The target is a Ref family recombination enhancement nuclease from Yersiniaceae.

Target sequence: MKKADEKHVRAVVELGCIACYLDSGQLETPAEVHHVRVGQGAAQRAGWKQVLPLCPDHHRLGMNGKIAIHRGAKTFAAKYGSEVELLQVVESLVNGGSHD

Starting antibody Fv, with heavy (HC) and light (LC) chains each numbered sequentially: VH: QVQLQQSDAELVKPGASVKISCKASGYTFTSYYMHWVKQKPEQGLEWIGYISSSKDTKKYNEKFKGKATLTADKSSSTAYMQLNSLTSEDSAVYFCKMEGFHYWGQGTTLTVSS VL: DIVMTQSQKFMSTSLGNRVSVTCKASQNLVIVLAWFQQKPGQSPKTLIYSASNRASGVPDRFTGSGSGTDFTLTINNVQSEDLAEYFCQQFLNFLLTFGGGTKLEIK

The predicted pose of the binder on its target:
Amino acid sequence: MKKADEKHVRAVVELGCIACYLDSGQLETPAEVHHVRVGQGAAQRAGWKQVLPLCPDHHRLGMNGKIAIHRGAKTFAAKYGSEVELLQVVESLVNGGSHD
Amino acid sequence: QVQLQQSDAELVKPGASVKISCKASGYTFTSYYMHWVKQKPEQGLEWIGYISSSKDTKKYNEKFKGKATLTADKSSSTAYMQLNSLTSEDSAVYFCKMEGFHYWGQGTTLTVSS
Amino acid sequence: DIVMTQSQKFMSTSLGNRVSVTCKASQNLVIVLAWFQQKPGQSPKTLIYSASNRASGVPDRFTGSGSGTDFTLTINNVQSEDLAEYFCQQFLNFLLTFGGGTKLEIK
């Protein structure tokens, strides 16, 4: 992984789960890396710049009343927007999160 | 039950300073940023800045740099905003607002009058 | 900064009518927009978050729609208690900006 990609992935994970943010506005929740696969062939995977931060429940488990993207991508997108749209939200939050 | 309780209204003279408090309860204070917002009569809302008590980090609207100073006390779950060098343009209602969508303080009216 | 524009400063209606309050953003918000109600002498109250989700305790006659740059708050079956100012807020970044507000008057 390139140094710039590692810095980007770290900033994305530190932002917290983007679905938790859209649900409550809470930042810096525990998050896993979800690779966006929209527009990718079966043998391709998204680069390190196409990642979403999702908590275990929103990513894989679907527990505690949360919709997991891996358990229902259509239901997830209906509530939170498409993966491409969420990448735009994540990018804006990461770039806007510079502190004084 | 989340509550943001702000300090009482203030009447002060020009040139003075004031410190407005916002005591949080019903949630983990350090898990959310605290925003401050200014509202003048017949005018919109203006964002002042935020503070993260967990990271002791701050961000100010450029318009309010030098005017406002944000602090927080984790042990009392209280955020503070100090306003310096007051003029009549600082007369407004000031709100604390929890990060996210749902919770606003009740507002603190500041009147700067000679 | 992301500029939020509410083109109608005042709206007047009668009980039972439908009204729509609009909000336009200077850049794509996706869905990261909230609507607030503020009654005279009170703090703002959240009605809608993330463009279309009603906050807890908000009547279903309030609905939010839109995405990108154009957002609408619709109030169906307007009630006397809906006399208030309504404004939008973006939170796509931490530099929060607000619409100028729309005051709803009820005849």

All structures and binding effects are computed predictions, not experimental measurements.

## Design 1

HC K58R changes a residue whose backbone hydrogen-bonds to target D100. HC E99I replaces a glutamate that lies against target G25 and L27 and bonds to the L27 backbone. With these mutations, predicted binding stays about level. HC R58 keeps the backbone bond, while HC I99 contacts target Y21 instead. New contacts, including a bond from HC S54 to target E28, may offset the loss. The starting design remains the current lead.

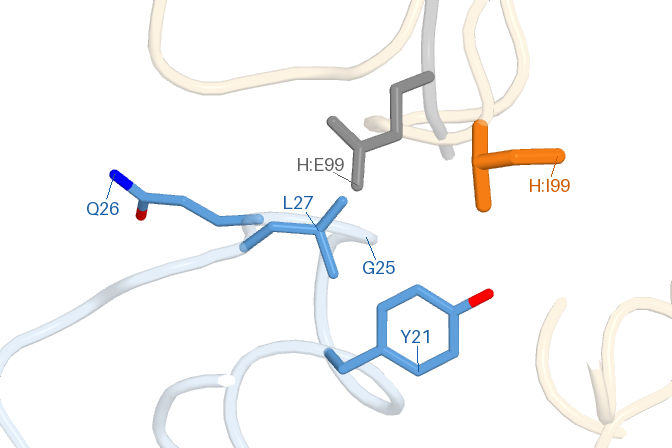
HC E99I near target Y21, G25 and L27, with the old side chain gray, the new one orange and target residues blue. The close-ups each come from a single predicted structure, whose polar contacts are dashed; the description keeps to bonds found in a majority of the models.

## Design 2

HC Y33V replaces a tyrosine that touches target L27 and hydrogen-bonds to E28; LC L92H replaces a leucine resting on target V89 and S92. Due to this pair, the modelled interaction is severely undermined. No reliable pose emerges, so contacts cannot explain the result or assign it to either mutation.

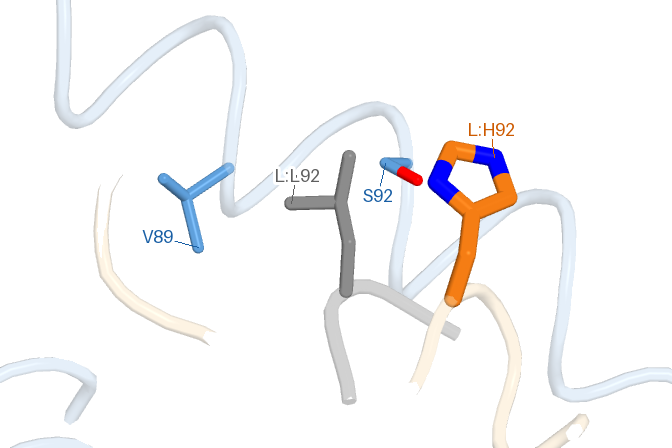
LC L92H, overlaid on the earlier design's pose, beside target V89 and S92.

## Design 3

LC F91W enlarges a ring touching target Y21, and LC F94V removes one touching target L27, L93 and G97. The binder is expected to bind about as tightly as the current lead. LC W91 retains its backbone bond to target Y21 and also reaches L22, whereas LC V94 only grazes the target. The two effects may cancel.

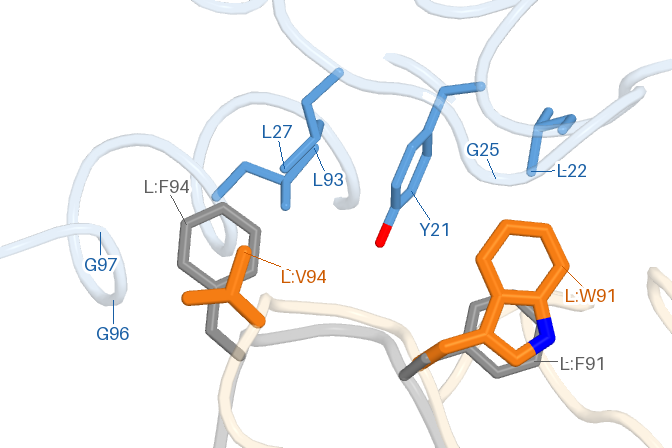
LC F91W and F94V with target Y21, L22, L27, L93 and G97.

## Design 4

HC H102Y alters a CDR-H3 residue that just brushes target D23 and S24. It yields a binder predicted to grip about as firmly as the current lead. The tyrosine skims only target D23, suggesting that this position is too peripheral to contribute much.

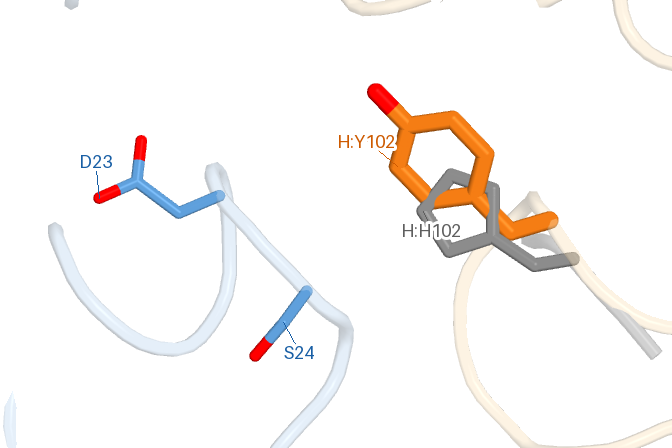
HC H102Y beside target D23 and S24.

## Design 5

LC F94L exchanges the CDR-L3 ring that meets target L27, L93 and G97 for a smaller, branched side chain. When this mutation is made, predicted binding goes up, and the design becomes the current lead. LC L94 holds only target L27 steadily, so the contacts do not explain the gain. Leucine may fit this nonpolar site with less strain.

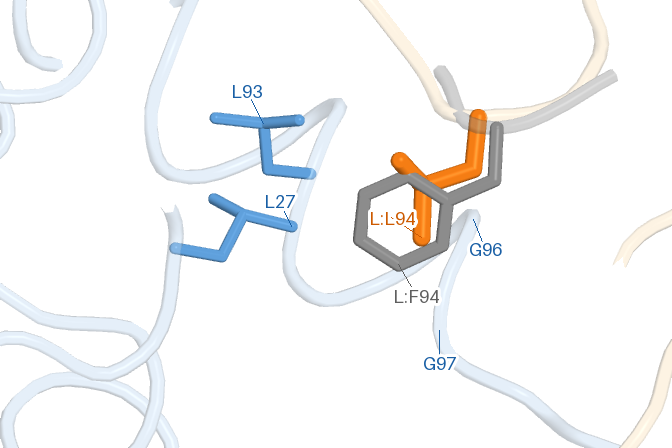
LC F94L among target L27, L93, G96 and G97.

## Design 6

LC V30F enlarges a CDR-L1 residue touching target E85 and V89, while LC L92N makes a contact with target V89 and S92 polar. Due to these mutations, the computed interaction is reinforced, and both are carried forward. LC F30 keeps the valine's partners and extends to target Y80 and G81. LC N92 hydrogen-bonds to target S92 through backbone and side chain, and the LC N28 backbone bonds to target Q88. Broader packing, added polar bonding or both could be responsible.

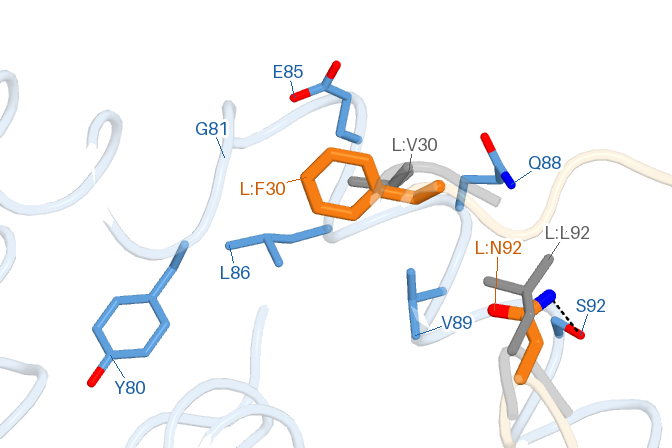
LC V30F and L92N with target Y80, G81, E85, V89 and S92.

## Design 7

HC Y32L replaces a ring lying on target Q26, and LC F30Y adds a hydroxyl to the ring covering target Y80, G81, E85 and V89. Binding is expected to be about as tight as before. LC Y30 bonds to the backbones of target Y80 and G81, but HC L32 loses steady contact and HC Y50 releases target H99. The gains and losses plausibly balance.

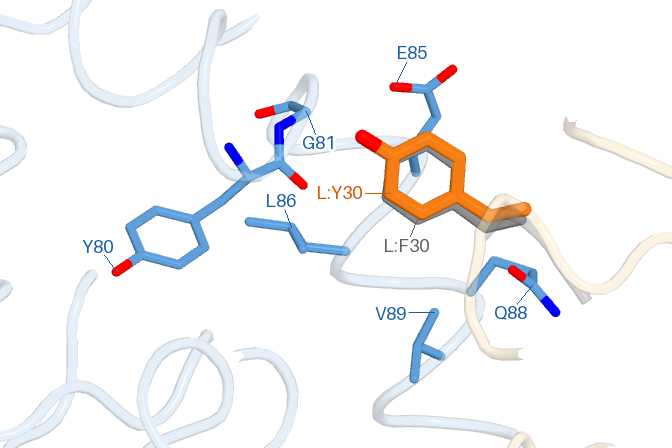
LC F30Y beside target Y80, G81, E85 and V89.

## Design 8

HC F101L changes the ring against target S24 and G25, while LC N92L reverts the asparagine bonded to target S92. The resulting binder is predicted to grip about as firmly as the current lead. HC L101 touches target S24 and bonds to its backbone; LC L92 trades the side-chain bond for packing against target V89 and S92. Leucine thus appears tolerable at both positions, at least in combination.

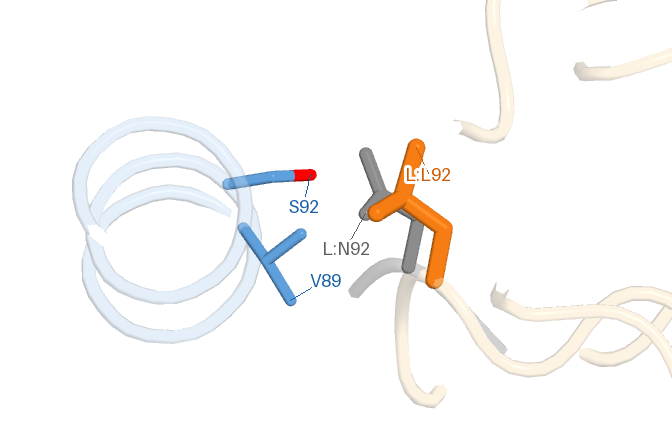
LC N92L next to target V89 and S92.

## Design 9

HC K58T changes the backbone partner of target D100, and HC F101G deletes the side chain on target S24 and G25. With both in place, predicted binding goes down. HC T58 preserves its bond, but HC G101 makes no lasting contact, and HC E99 loses its bond to target L27. The missing ring or a more flexible CDR-H3 is the likelier cause, although neither mutation is isolated.

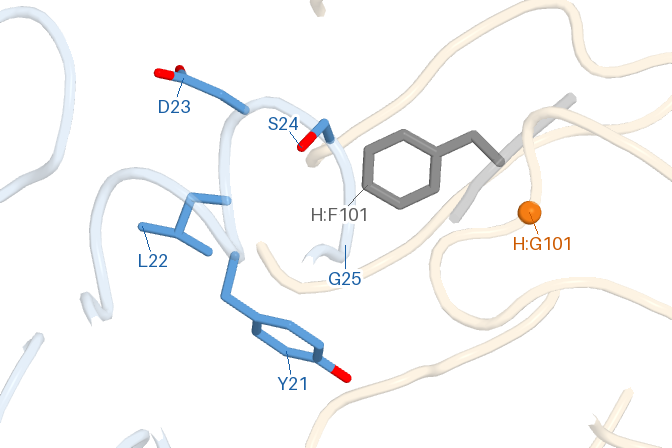
HC F101G alongside target residues Y21 to G25.

## Design 10

LC F30G removes the ring spanning target Y80, G81, E85 and V89. Due to this mutation, the modelled interaction is weakened. Glycine holds none of these residues, and LC N28 loses its bond to target Q88. New packing by LC I31 and V32 apparently cannot replace the surface that the ring buries.

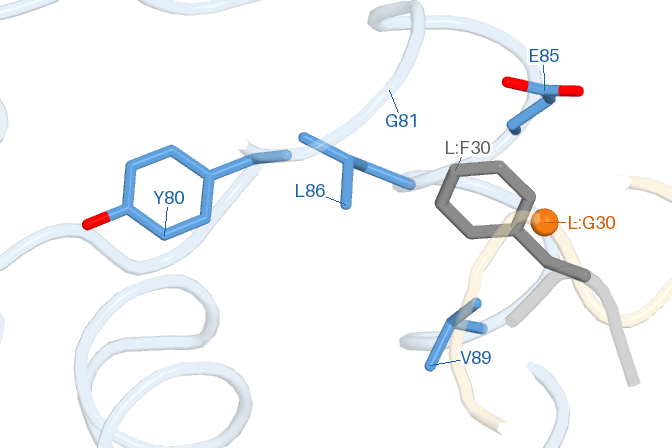
LC F30G facing target Y80, G81, E85 and V89.

## Design 11

HC Y32F removes the hydroxyl from the ring on target Q26, and LC F30R puts a charge where phenylalanine meets target Y80, G81, E85 and V89. The binder is expected to bind less tightly. HC F32 still touches target Q26, whereas LC R30 retains only target E85, without a salt bridge. This suggests that a ring suits the patch better than a charge opposite to the glutamate's.

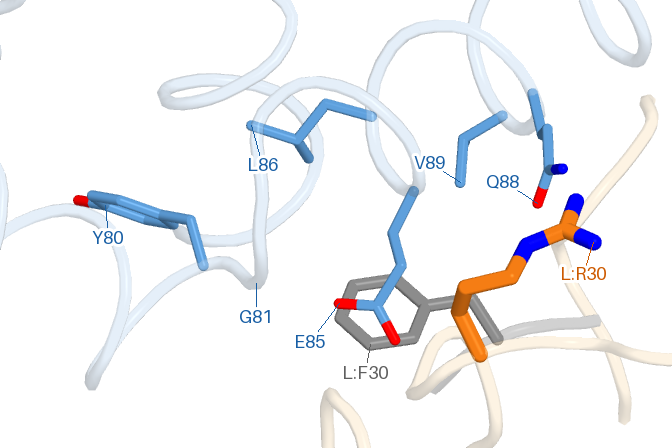
LC F30R near target Y80, G81, E85 and V89.

## Design 12

HC Y32F, at the contact with target Q26, is now paired with HC K58L, at the backbone bond to target D100. The pair yields a binder with about the same predicted grip as the current lead. Both contacts persist, as is reasonable for a retained ring and a bond that needs no side chain. This tolerance points to LC F30R as the liability in design 11.

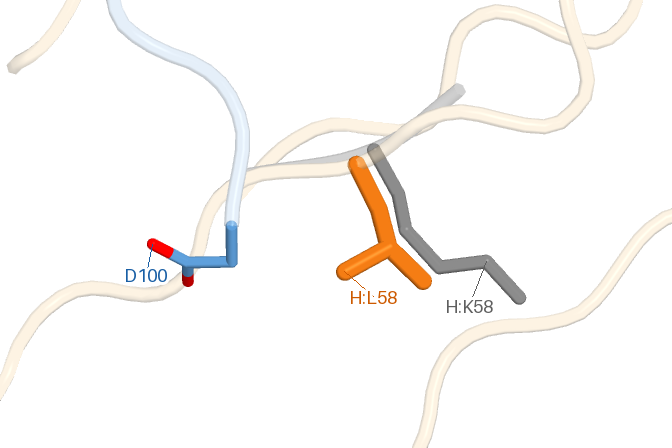
HC K58L beside target D100.

## Design 13

HC Y33D replaces the tyrosine that now touches target L27, E28 and H99 and bonds to E28. LC L94A shortens another partner of target L27. When both are made, predicted binding falls sharply. The complex cannot be placed with confidence, leaving the new contacts unknown. Lost packing around target L27 and repulsion between the aspartate and target E28 are possible causes.

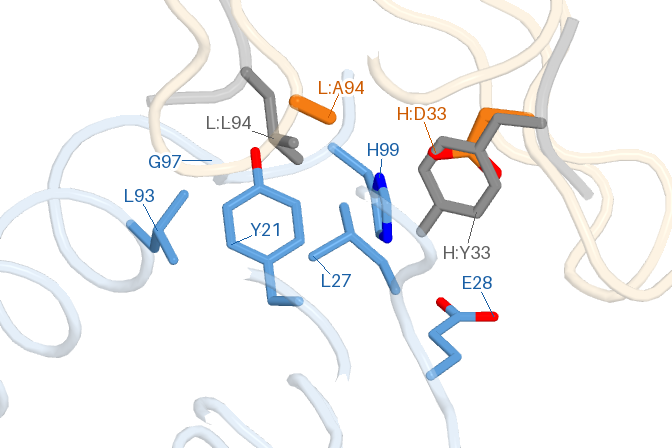
HC Y33D and LC L94A, overlaid on the earlier design's pose, near target L27, E28 and H99.

## Design 14

HC Y33F removes the hydroxyl from the tyrosine bonded to target E28, and LC F30M replaces the ring on target Y80, G81, E85 and V89. Due to these mutations, the computed interaction is greatly undermined. HC F33 still touches target E28 but loses the bond, along with L27 and H99. LC M30 no longer reaches target Y80 or G81. Every design altering HC Y33 fares much worse, suggesting that tyrosine matters, though each carries a second mutation.

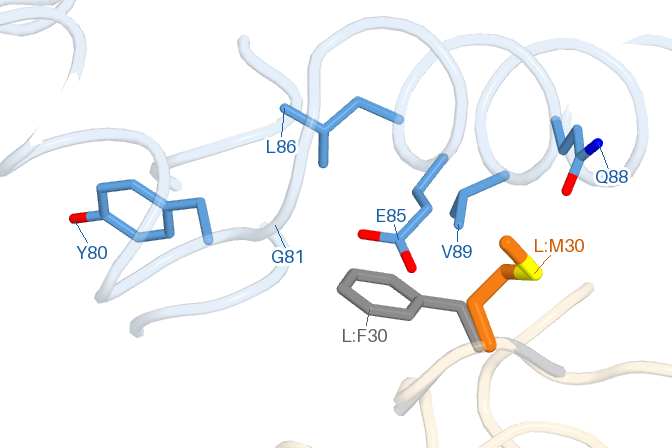
LC F30M with target Y80, G81, E85 and V89.

## Design 15

HC K59H replaces a lysine that forms a salt bridge with target D100, bonds to the S98 backbone and lies against H99. LC N28L changes a residue whose backbone bonds to target Q88. The binder is expected to bind far less tightly. HC H59 keeps only target H99, LC L28 disengages, and HC T57 and K58 lose contacts too. Shorter and mostly neutral, histidine probably cannot secure the target's acidic end, although the LC mutation may contribute.

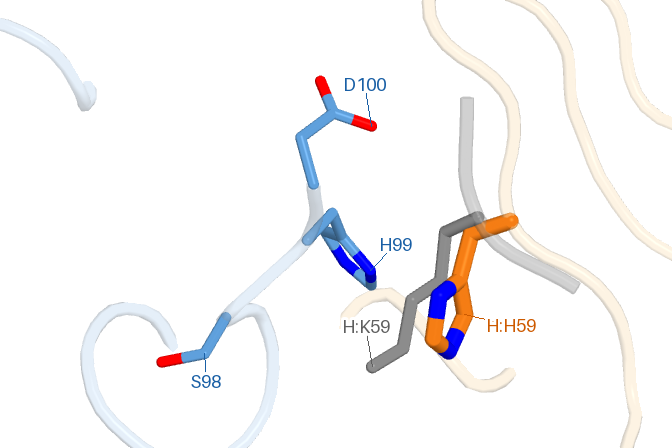
HC K59H beside target S98, H99 and D100.

## Design 16

HC F101K substitutes lysine for the ring on target S24 and G25. It yields a binder predicted to grip far less firmly than the current lead. HC K101 touches target S24 and bonds to its backbone, but HC E99 loses its contact with target Q26 and its bond to L27. Hydrogen bonds gained elsewhere do not compensate, perhaps because partly burying a charge here is costly.

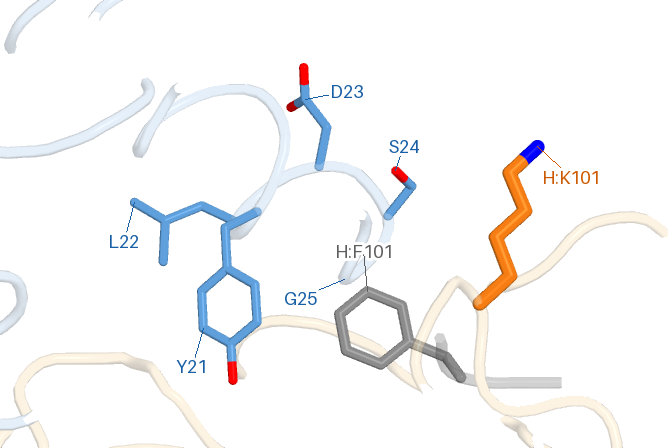
HC F101K alongside target residues Y21 to G25.

## Design 17

HC Y32G deletes the side chain on target Q26, and HC F101M replaces the ring on target S24 and G25. With these mutations, predicted binding drops. HC M101 keeps both partners, while HC G32 only grazes target E28 and HC S31 loses its bond to target Q26. A loosened CDR-H1 is a plausible cause, but the methionine's effect is not separated.

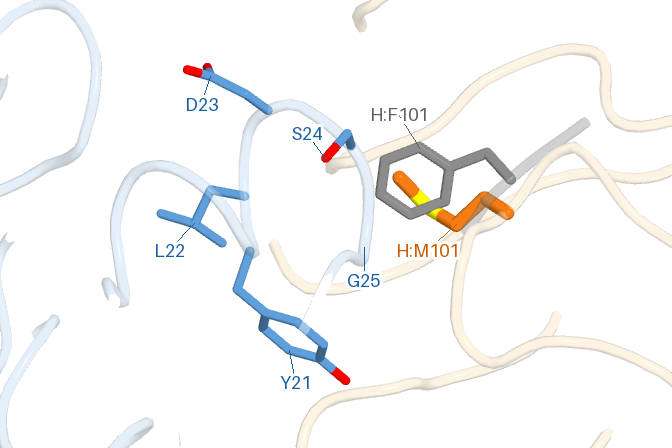
HC F101M alongside target residues Y21 to G25.

## Design 18

HC H102Y changes a residue with no persistent target contact, and LC V32F enlarges one touching only target V89. Due to this pair, the modelled interaction is reinforced, and the design becomes the current lead. HC Y102 remains unengaged, whereas LC F32 meets target I18, Y21, L22, L86 and V89, bridging two helices. LC F30 gives up target V89, and LC N28 its bond to target Q88. Since HC H102Y alone is neutral in design 4, filling this hydrophobic site probably explains the gain.

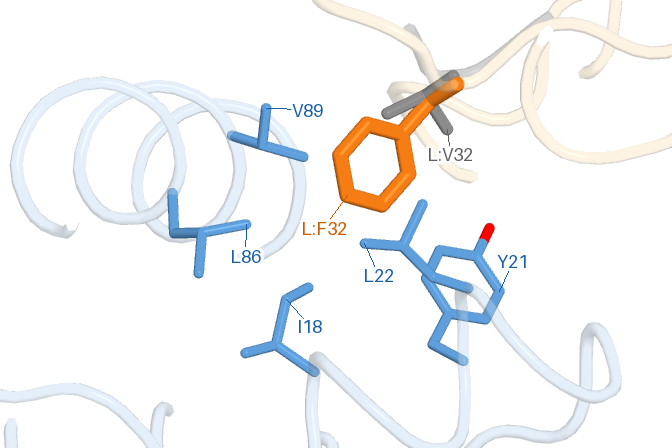
LC V32F among target I18, Y21, L22, L86 and V89.

## Final design and target preferences

Design 18 is the best overall and is predicted to bind far better than the starting antibody. It carries HC H102Y and LC V30F, V32F, L92N and F94L.

Final sequence: VH: QVQLQQSDAELVKPGASVKISCKASGYTFTSYYMHWVKQKPEQGLEWIGYISSSKDTKKYNEKFKGKATLTADKSSSTAYMQLNSLTSEDSAVYFCKMEGFYYWGQGTTLTVSS VL: DIVMTQSQKFMSTSLGNRVSVTCKASQNLFIFLAWFQQKPGQSPKTLIYSASNRASGVPDRFTGSGSGTDFTLTINNVQSEDLAEYFCQQFNNLLLTFGGGTKLEIK

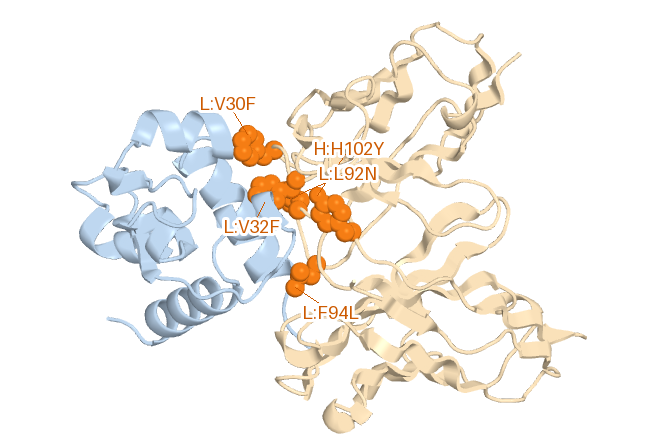
The whole final complex, with the target pale blue, the binder pale orange and side chains that differ from the start as orange spheres.

On the target's helices, the predictions favor aromatic packing from CDR-L1. Phenylalanine at LC 32 covers the site around target L22 and L86, and a ring at LC 30 reaches from target E85 to Y80. Designs with glycine, arginine or methionine at LC 30 fare worse. Leucine is preferred to phenylalanine at LC 94, against target L27, while LC 92 appears to accept asparagine or leucine.

On the target's loops, the predictions favor keeping HC Y33 for its hydrogen bond to target E28 and HC K59 for target S98 to D100, though both inferences rest on paired mutations. HC 101 appears to need a sizeable nonpolar side chain against target S24 and G25, with lysine and probably glycine best avoided. HC 58, which binds through its backbone, and the peripheral HC 102 tolerate the substitutions tried but show no predicted benefit of their own.